Biochemist: The target is a Bacillus protein containing the C-terminal domain of a PadR transcription regulator, and the binder is a 114-residue nanobody.

The target sequence is: MRQWLRTKDPIPETTKDEFMLKTFFISSMDKKKEAADLFAYQLLERTKKVDVLEQKLHALTEEDPSAESLHSAQFGHYLVLTRAIEKEKGYVRWLQKTLKRIDSSMI

The starting nanobody is: QVQLVESGGGLVQAGGSLRLSCAASGSISDPIMTGWYRQAPGKQRELVAAIIGRSRTFYADSVKGRFTLSRDNAKNTVYLQMNSLKPEDTAVYYCNVQDEESYWGQGTQVTVSS

Predicted structure:
Amino acid sequence: MRQWLRTKDPIPETTKDEFMLKTFFISSMDKKKEAADLFAYQLLERTKKVDVLEQKLHALTEEDPSAESLHSAQFGHYLVLTRAIEKEKGYVRWLQKTLKRIDSSMI
Amino acid sequence: QVQLVESGGGLVQAGGSLRLSCAASGSISDPIMTGWYRQAPGKQRELVAAIIGRSRTFYADSVKGRFTLSRDNAKNTVYLQMNSLKPEDTAVYYCNVQDEESYWGQGTQVTVSS
């Protein structure tokens, strides 16, 4: 554990994202409504995730008001939660913009 | 800058109805998602109902068939019609609007007595 923590080699990303795979093939969808539905459902799910994560962060900082401090035993948890929130909020913002573009093209 | 003002909460007996309103003051040009959350004491806040994009609606399973979300664009107002209310619906209800940023109302209390 401690030696692994000290390793400075680049950390590989090993992620599969079914939504992004479907997005890559979005032009193969016969109806723009299907594409809009795909993005609307994902926007709903990511929005729920942001809300859950924000509630977890609130609970963490209520339990430990010093969680933002490097000296807190909860600082690692704080960093993981705040990074997750930033990632999900970026995803939500991108979904919002893209759904607006898809809906506008259905005119 | 946008302010959301909820109204229509209150005390009602089980089986009764309430209609919540959320009026937007200020300019929201094209909200992508508008809806209602609720938070009961000691519980996690949950999404109750939402309009997504132009016409898609979502309802939590616990409220399907009892709650109806509607929008009056001329008044910049969203409504939540709550019928067949149960004590489990007791919560603070919050209006939420997303349009690049997320806007929240201050909440309106709904209390359903048995």

What is the site like?

Structural biologist: It is almost entirely helical. Target A40, L43, L44 and L99 offer a nonpolar patch, with polar and charged residues such as D37, D51, Q96, K100 and D103 around it. Numbering is sequential along each chain, with no antibody scheme. All structures and binding outcomes here are computed rather than measured.

Biochemist: In the first round, does binding get worse or better with I32->R, R54->W and F58->V?

Structural biologist: Far worse, by prediction. Originally, binder I32 rests on target L43, Q96, L99 and K100, R54 on target D103, and F58 on target L44. The variant cannot be placed reliably, so its contacts are unknown. A charge among leucines and a lost aromatic ring are plausible costs. The starting design remains the parent, the best so far, on which the next replacements are made.

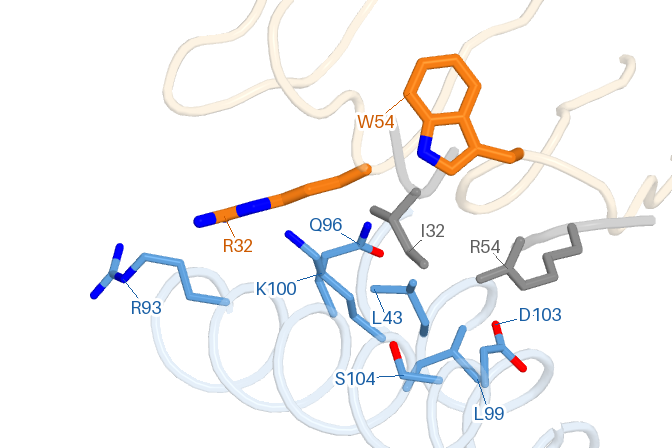
Binder I32->R and R54->W near target L43, L99, K100 and D103, with old side chains gray, new ones orange and target residues blue. Here and below, any dashes link polar atoms that lie close in one sampled model; the text goes by what most predictions agree on, which may be fewer bonds.

Biochemist: Would ordering M33->V, R56->D and F58->Y give me a better binder?

Structural biologist: No, a much worse one is predicted, again without a dependable binding arrangement. In the parent, M33 touches target T47, F58 touches target L44, and R56 forms salt bridges with target D37 and D103. An aspartate at 56 would presumably repel both acids.

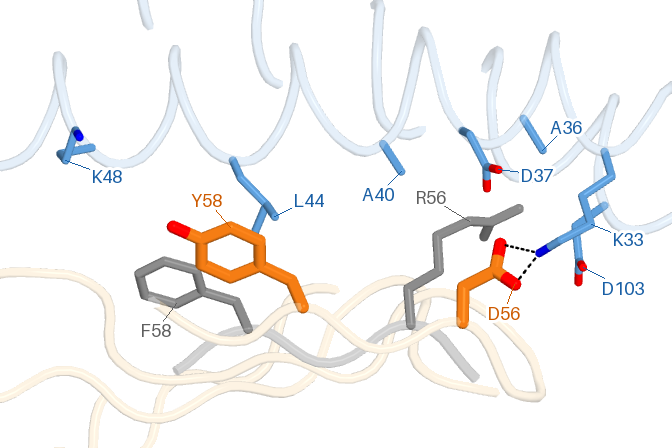
Binder R56->D and F58->Y with target D37, L44 and D103.

Biochemist: Is the nanobody a worse binder than the parent after I32->T, I52->T and F58->Y?

Structural biologist: No, it is predicted to bind better, and becomes the parent. Binder Y58 keeps target L44, adds A40 and Y41, and hydrogen-bonds to D37, so its hydroxyl may help. The smaller T32 loses target L43, while T52 gives up target A40 and L44 and only grazes D103. The nanobody shifts, losing target Q55 and moving its M33 from target T47 onto A40, L43 and L44, which may compensate.

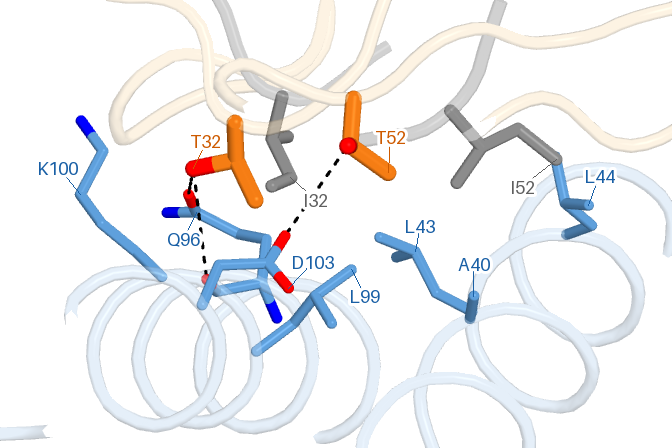
Binder I32->T and I52->T with target A40, L43, L44 and Q96.

Biochemist: Does the variant with M33->F, T52->L and N96->L show enhanced affinity?

Structural biologist: No, predicted affinity is diminished. Binder L52 reaches target A40 and L44, but the nanobody moves, and F33 sits on target T47 instead of the nonpolar patch. Binder N96 only brushed target T47, and L96 finds no lasting partner. Perhaps the rigid ring cannot fit where flexible methionine does.

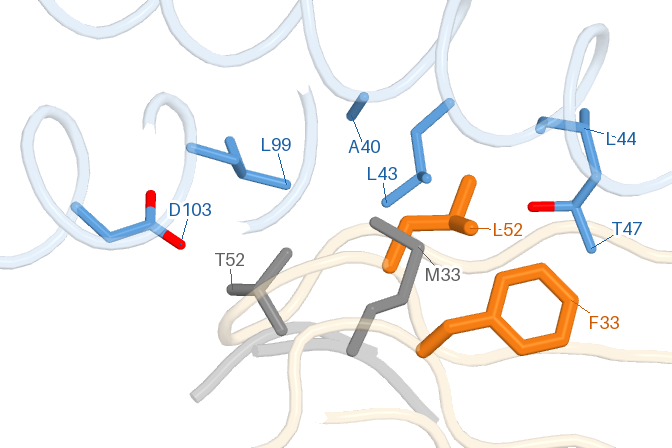
Binder M33->F and T52->L with target A40, L43, L44 and T47.

Biochemist: Would T52->I, S55->D and R56->Y be expected to raise or lower binding?

Structural biologist: Raise it, the prediction says, so all three carry forward. With another shift, the restored I52 covers target A40, L43 and L44, while binder M33 returns to target T47. Position 55, previously unengaged, gains a salt bridge to target K33, though near the like charge of D37. Binder Y56 trades arginine's bridge to target D103 for packing on D37, A40 and Y41. Broader packing may outweigh the lost bridge.

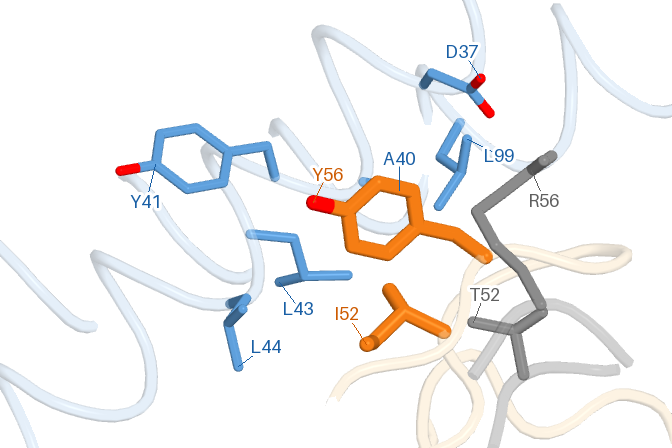
Binder R56->Y and T52->I with target D37, A40, Y41 and L44, the old binder laid onto the new pose.

Biochemist: Does binding get worse or better with T32->D, R54->T and D55->G?

Structural biologist: Much worse, as modelled, and no trustworthy placement emerges. The replacements put at risk T32's hydrogen bond to target Q96, R54's packing on target D103 and M106, and D55's bridge to target K33. I cannot tell which matters most.

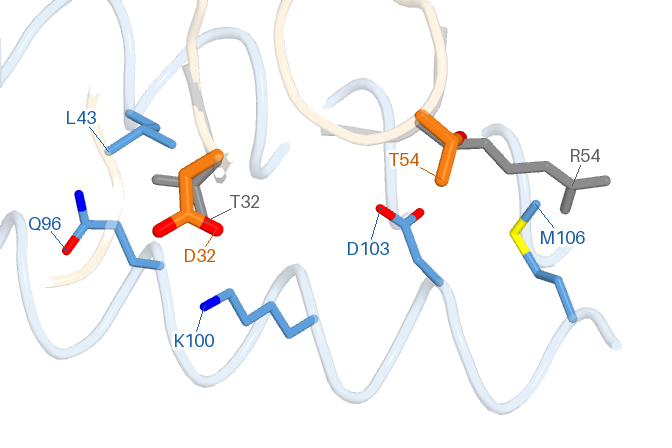
Binder T32->D and R54->T with target Q96, K100, D103 and M106.

Biochemist: Would ordering R54->Y, D55->S and Y58->R get me a better binder?

Structural biologist: No, expect a far worse one. Binder Y54 keeps the backbone hydrogen bond to target D103 but loses the packing on D103 and M106, and S55 cannot form the salt bridge to target K33. Binder R58 still lies on target L44 and adds Y41. The losses apparently dominate, and a charge beside leucine may also cost something.

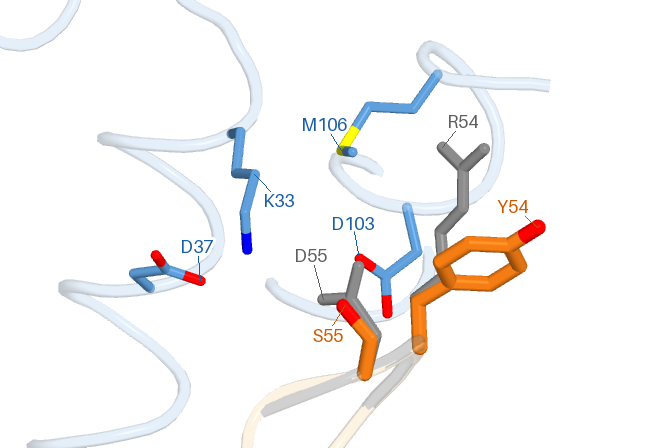
Binder R54->Y and D55->S with target K33, D37, D103 and M106.

Biochemist: Is it a worse binder than the parent after R54->Y, Y56->F and Q98->Y?

Structural biologist: Yes, far worse in the prediction. Binder F56 packs as tyrosine did, and Y54 exchanges target M106 for I107. Binder Y98 gives up a hydrogen bond to target Q96 to lie on T47 and V92. Backbone hydrogen bonds to target K100 and Q55 also disappear, though one forms to Q96. The new aromatic contacts seem a poor exchange.

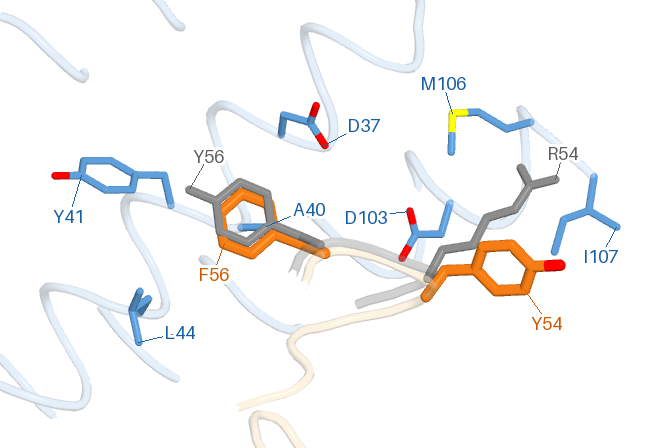
Binder Y56->F and R54->Y with target Y41, D103, M106 and I107.

Biochemist: Should T32->I, Y56->F and Q98->R raise or lower binding?

Structural biologist: Neither; predicted binding is about unchanged, and the parent stays. Binder I32 loses the hydrogen bond to target Q96 but gains L43 and L99, while F56 keeps tyrosine's contacts. Binder R98 leaves target Q96 for T47 and a salt bridge with D51, which binder R45 loses. These trades may cancel. Since F56 appears here too, it is unlikely to explain the previous round's drop alone.

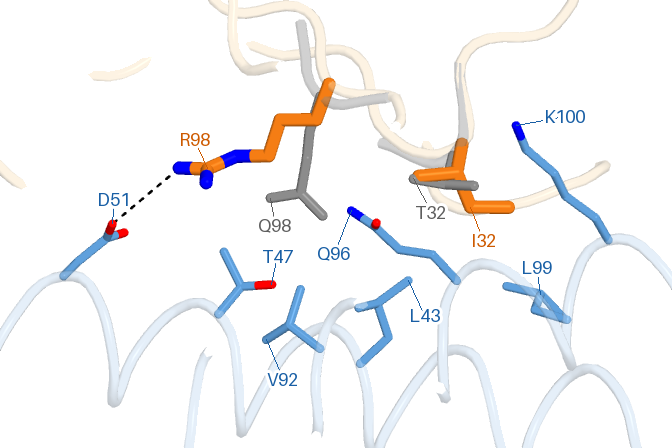
Binder T32->I and Q98->R with target L43, T47, D51 and Q96.

Biochemist: Does binding get worse or better with Y58->M, Q98->S and D99->Q?

Structural biologist: Worse, by prediction. Binder M58 still meets target L44, but the short S98 loses the hydrogen bond to target Q96. Neutral Q99 keeps its backbone bond to target Q96 while forfeiting the salt bridge to K100. Those polar losses are the likeliest cause.

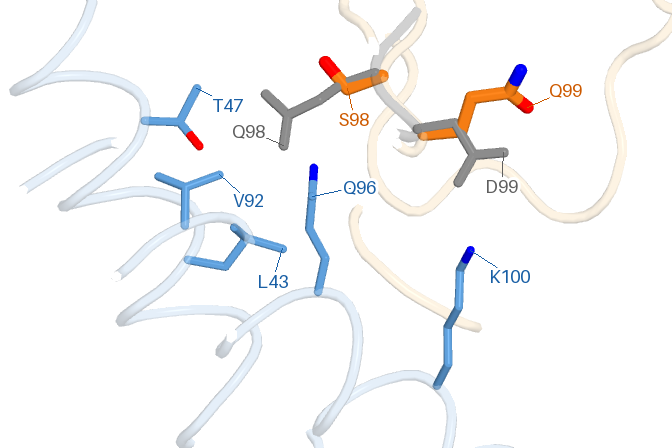
Binder Q98->S and D99->Q with target Q96 and K100.

Biochemist: Would ordering I52->L, G53->I and R54->L improve on what I have?

Structural biologist: No, it is computed to be a worse binder. Where glycine hardly reached the target, I53 contacts target L43, Q96, L99 and K100. However, L52 loses target A40, L54 swaps target M106 for L99, and the nanobody shifts, separating its D30 from target K100. Bulk at 53 may displace existing contacts as it makes new ones.

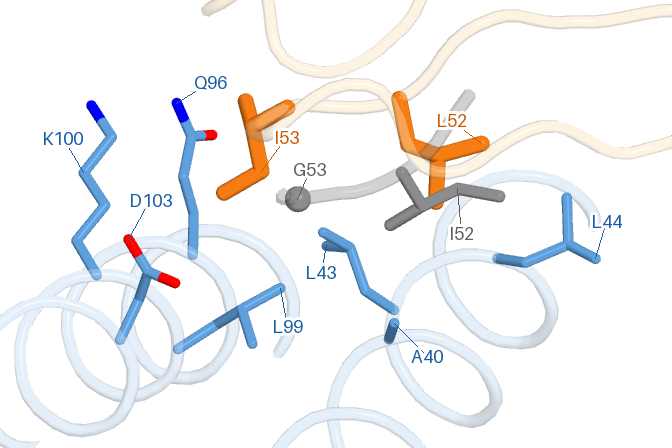
Binder I52->L and G53->I with target A40, L43, L99 and K100.

Biochemist: Is it a worse binder after R54->T, Y56->N and Y58->F?

Structural biologist: Yes, it is predicted to bind worse. Binder T54 and N56 hydrogen-bond to target D103 and D37, respectively, but no longer reach M106 and Y41. Binder F58 stays on target L44, although I52 loses it. Hydrogen bonds from short side chains seem not to repay the lost packing.

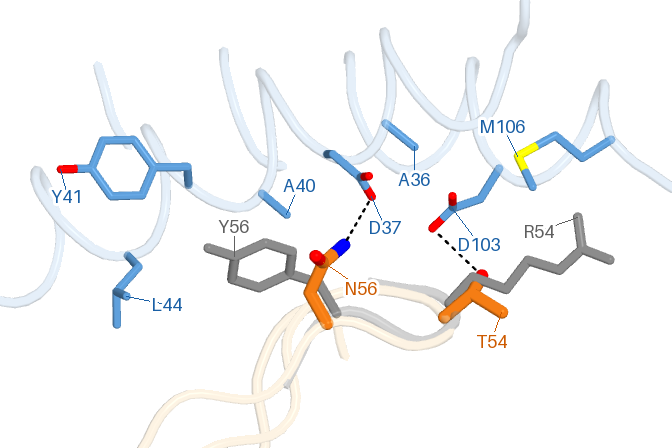
Binder Y56->N and R54->T with target D37, Y41, D103 and M106.

Biochemist: Do D30->Q, Q98->R and S102->T enhance affinity over the parent?

Structural biologist: Yes, predicted affinity is enhanced, and this becomes the parent. Binder R98 again exchanges target Q96 for T47 and the D51 salt bridge, taking over from binder R45, while binder Y37 gains a hydrogen bond to that same acid. Binder Q30 stays against target K100 without the backbone bond, and position 102 has no stable contact before or after. R98 also featured in a neutral round, so these contacts don't fully explain the gain.

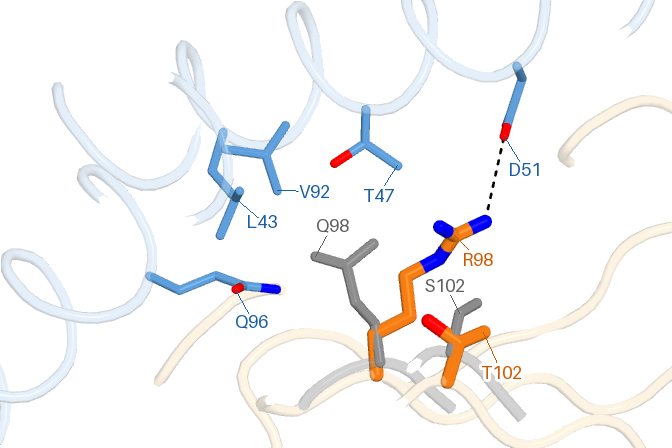
Binder Q98->R and S102->T with target T47, D51 and Q96.

Biochemist: Would T32->S, Y56->H and Y58->H raise or lower binding?

Structural biologist: They are expected to lower it. Binder S32 keeps the hydrogen bond to target Q96 but loses K100. Binder H56 retains target A40 without D37 or Y41, and H58 stays on target L44. The smaller side chains probably cover too little surface.

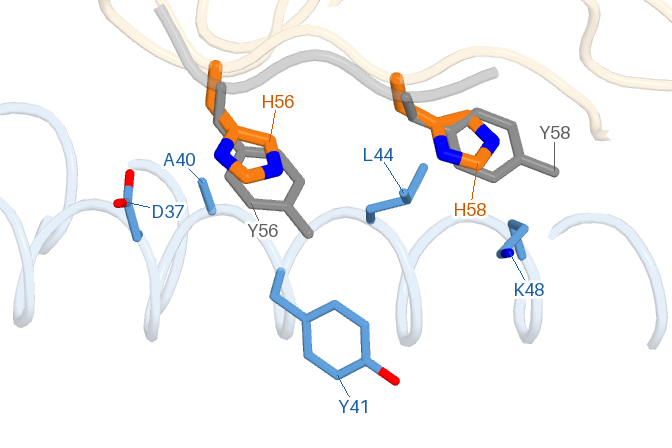
Binder Y56->H and Y58->H with target D37, A40, Y41 and L44.

Biochemist: Does binding get worse or better with T32->R, R54->A and D99->F?

Structural biologist: Far worse, as computed. Binder R32 moves its hydrogen bond from target Q96 to T47, and leaves K100 for L43 and V92. Binder A54 cannot reach target M106, and F99 loses both the bridge to target K100 and the backbone bond to Q96. Disrupting that polar cluster is plausibly costly.

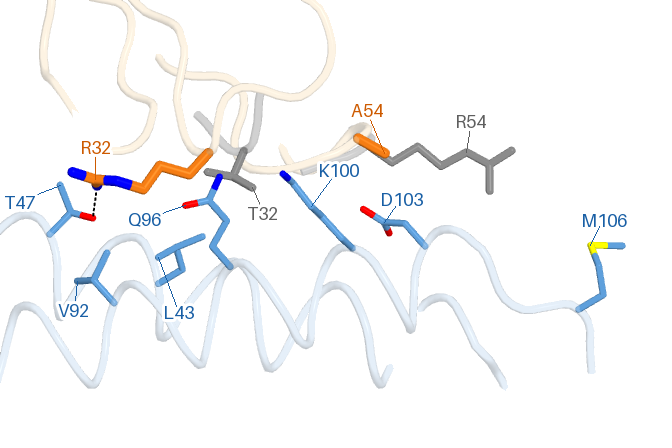
Binder T32->R and R54->A with target T47, Q96, D103 and M106.

Biochemist: Would ordering T32->Y, R54->M and Y56->V give me a better binder?

Structural biologist: No, a worse one is predicted. Binder M54 and V56 keep their packing partners, but the backbone bond to target D103 goes. Binder Y32 exchanges target K100 for L43, and neither it nor binder D99 now hydrogen-bonds to target Q96. Similar packing is apparently insufficient without those bonds.

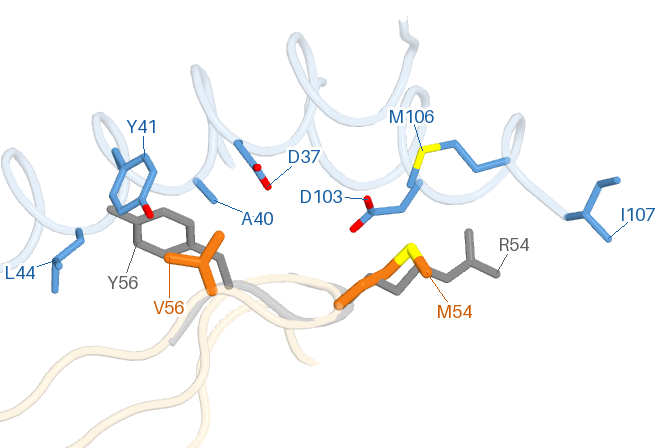
Binder Y56->V and R54->M with target D37, Y41, D103 and M106.

Biochemist: Is it a worse binder after T32->Y, M33->I and R54->K?

Structural biologist: Yes, modelled binding is worse. Binder I33 keeps target T47, and K54 preserves the positive charge but misses target M106. Binder Y32 again lacks threonine's hydrogen bond, and D99 loses its bonds to target Q96 and K100. Both rounds with Y32 disturb binder D99, suggesting that the ring crowds this corner.

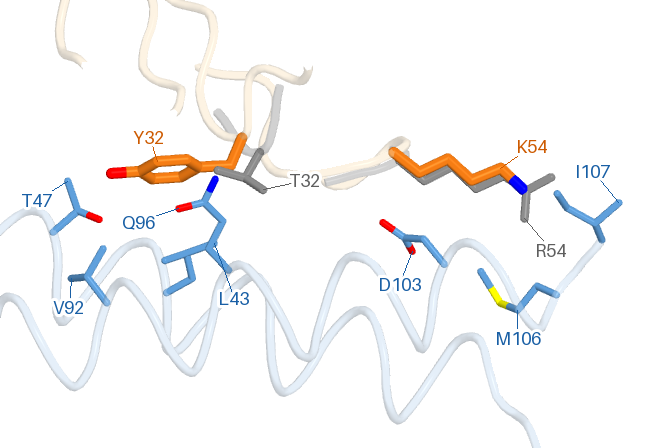
Binder T32->Y and R54->K with target L43, Q96, D103 and M106.

Biochemist: Does the variant with T32->N, I52->F and Y58->G show enhanced affinity?

Structural biologist: No, predicted affinity is greatly diminished. Binder F52 meets the same residues as isoleucine, but G58 all but loses target L44, and N32 touches target Q96 without a hydrogen bond. The nanobody shifts: R54 trades its backbone bond to target D103 for a salt bridge and loses M106, and D55's bridge to target K33 breaks. Adding one ring and removing another may unseat this loop.

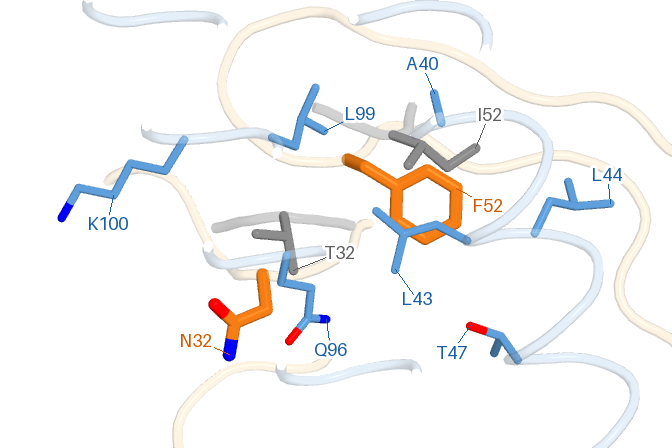
Binder I52->F and T32->N with target A40, L43, L44 and Q96.

Biochemist: Would R54->S, Y58->N and D99->S raise or lower binding?

Structural biologist: Lower it, according to the prediction. Binder S54 loses target M106 and scarcely reaches D103, while N58 still touches target L44. Binder S99 keeps the backbone bond to target Q96 but not the bridge to K100. The serines probably lack the reach and charge these positions use.

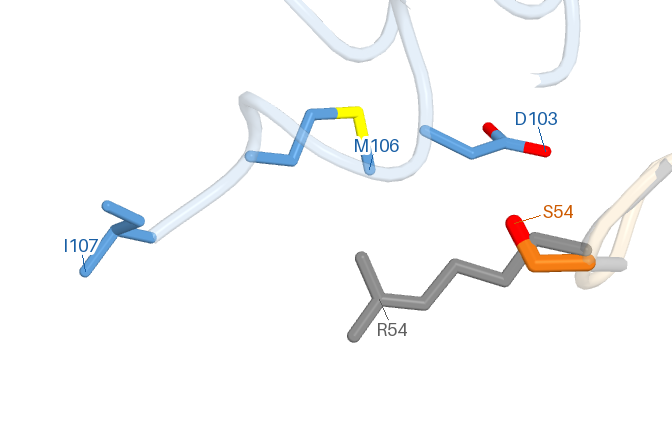
Binder R54->S with target D103, M106 and I107.

Biochemist: Which design comes out best overall?

Structural biologist: The parent from the thirteenth round, which differs from the start by D30->Q, I32->T, S55->D, R56->Y, F58->Y, Q98->R and S102->T. It is predicted to bind far better than the start, with moderate confidence in the modelled interface.

Its sequence is: QVQLVESGGGLVQAGGSLRLSCAASGSISQPTMTGWYRQAPGKQRELVAAIIGRDYTYYADSVKGRFTLSRDNAKNTVYLQMNSLKPEDTAVYYCNVRDEETYWGQGTQVTVSS

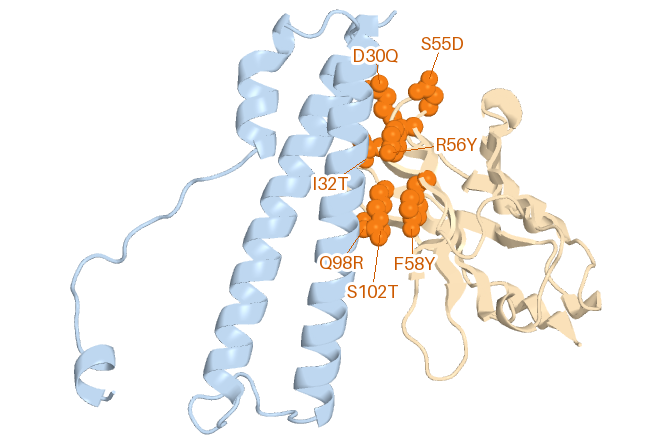
The whole final complex, with the target pale blue, the binder pale orange and side chains that differ from the start as orange spheres.

Biochemist: So what does this target want from a binder?

Structural biologist: The predictions favor a packed center with polar partners around it, though replacements always came in groups, so individual preferences are inferences. In the center, they favor isoleucine at binder 52 on target A40, L43 and L44, a large aromatic at 56 against target Y41, and tyrosine at 58 on target L44.

Around that, they favor a compact threonine at 32 bonding to target Q96, acids at 55 and 99 facing target K33 and K100, and arginine at 98 facing target D51. They also favor keeping binder R54 along target D103 and M106, since every round that replaces it fares worse.

They argue against charged or aromatic residues at binder 32, bulk at 53, an acid at 56, small side chains at 54, 56 or 58, and removing the negative charge at 55 or 99.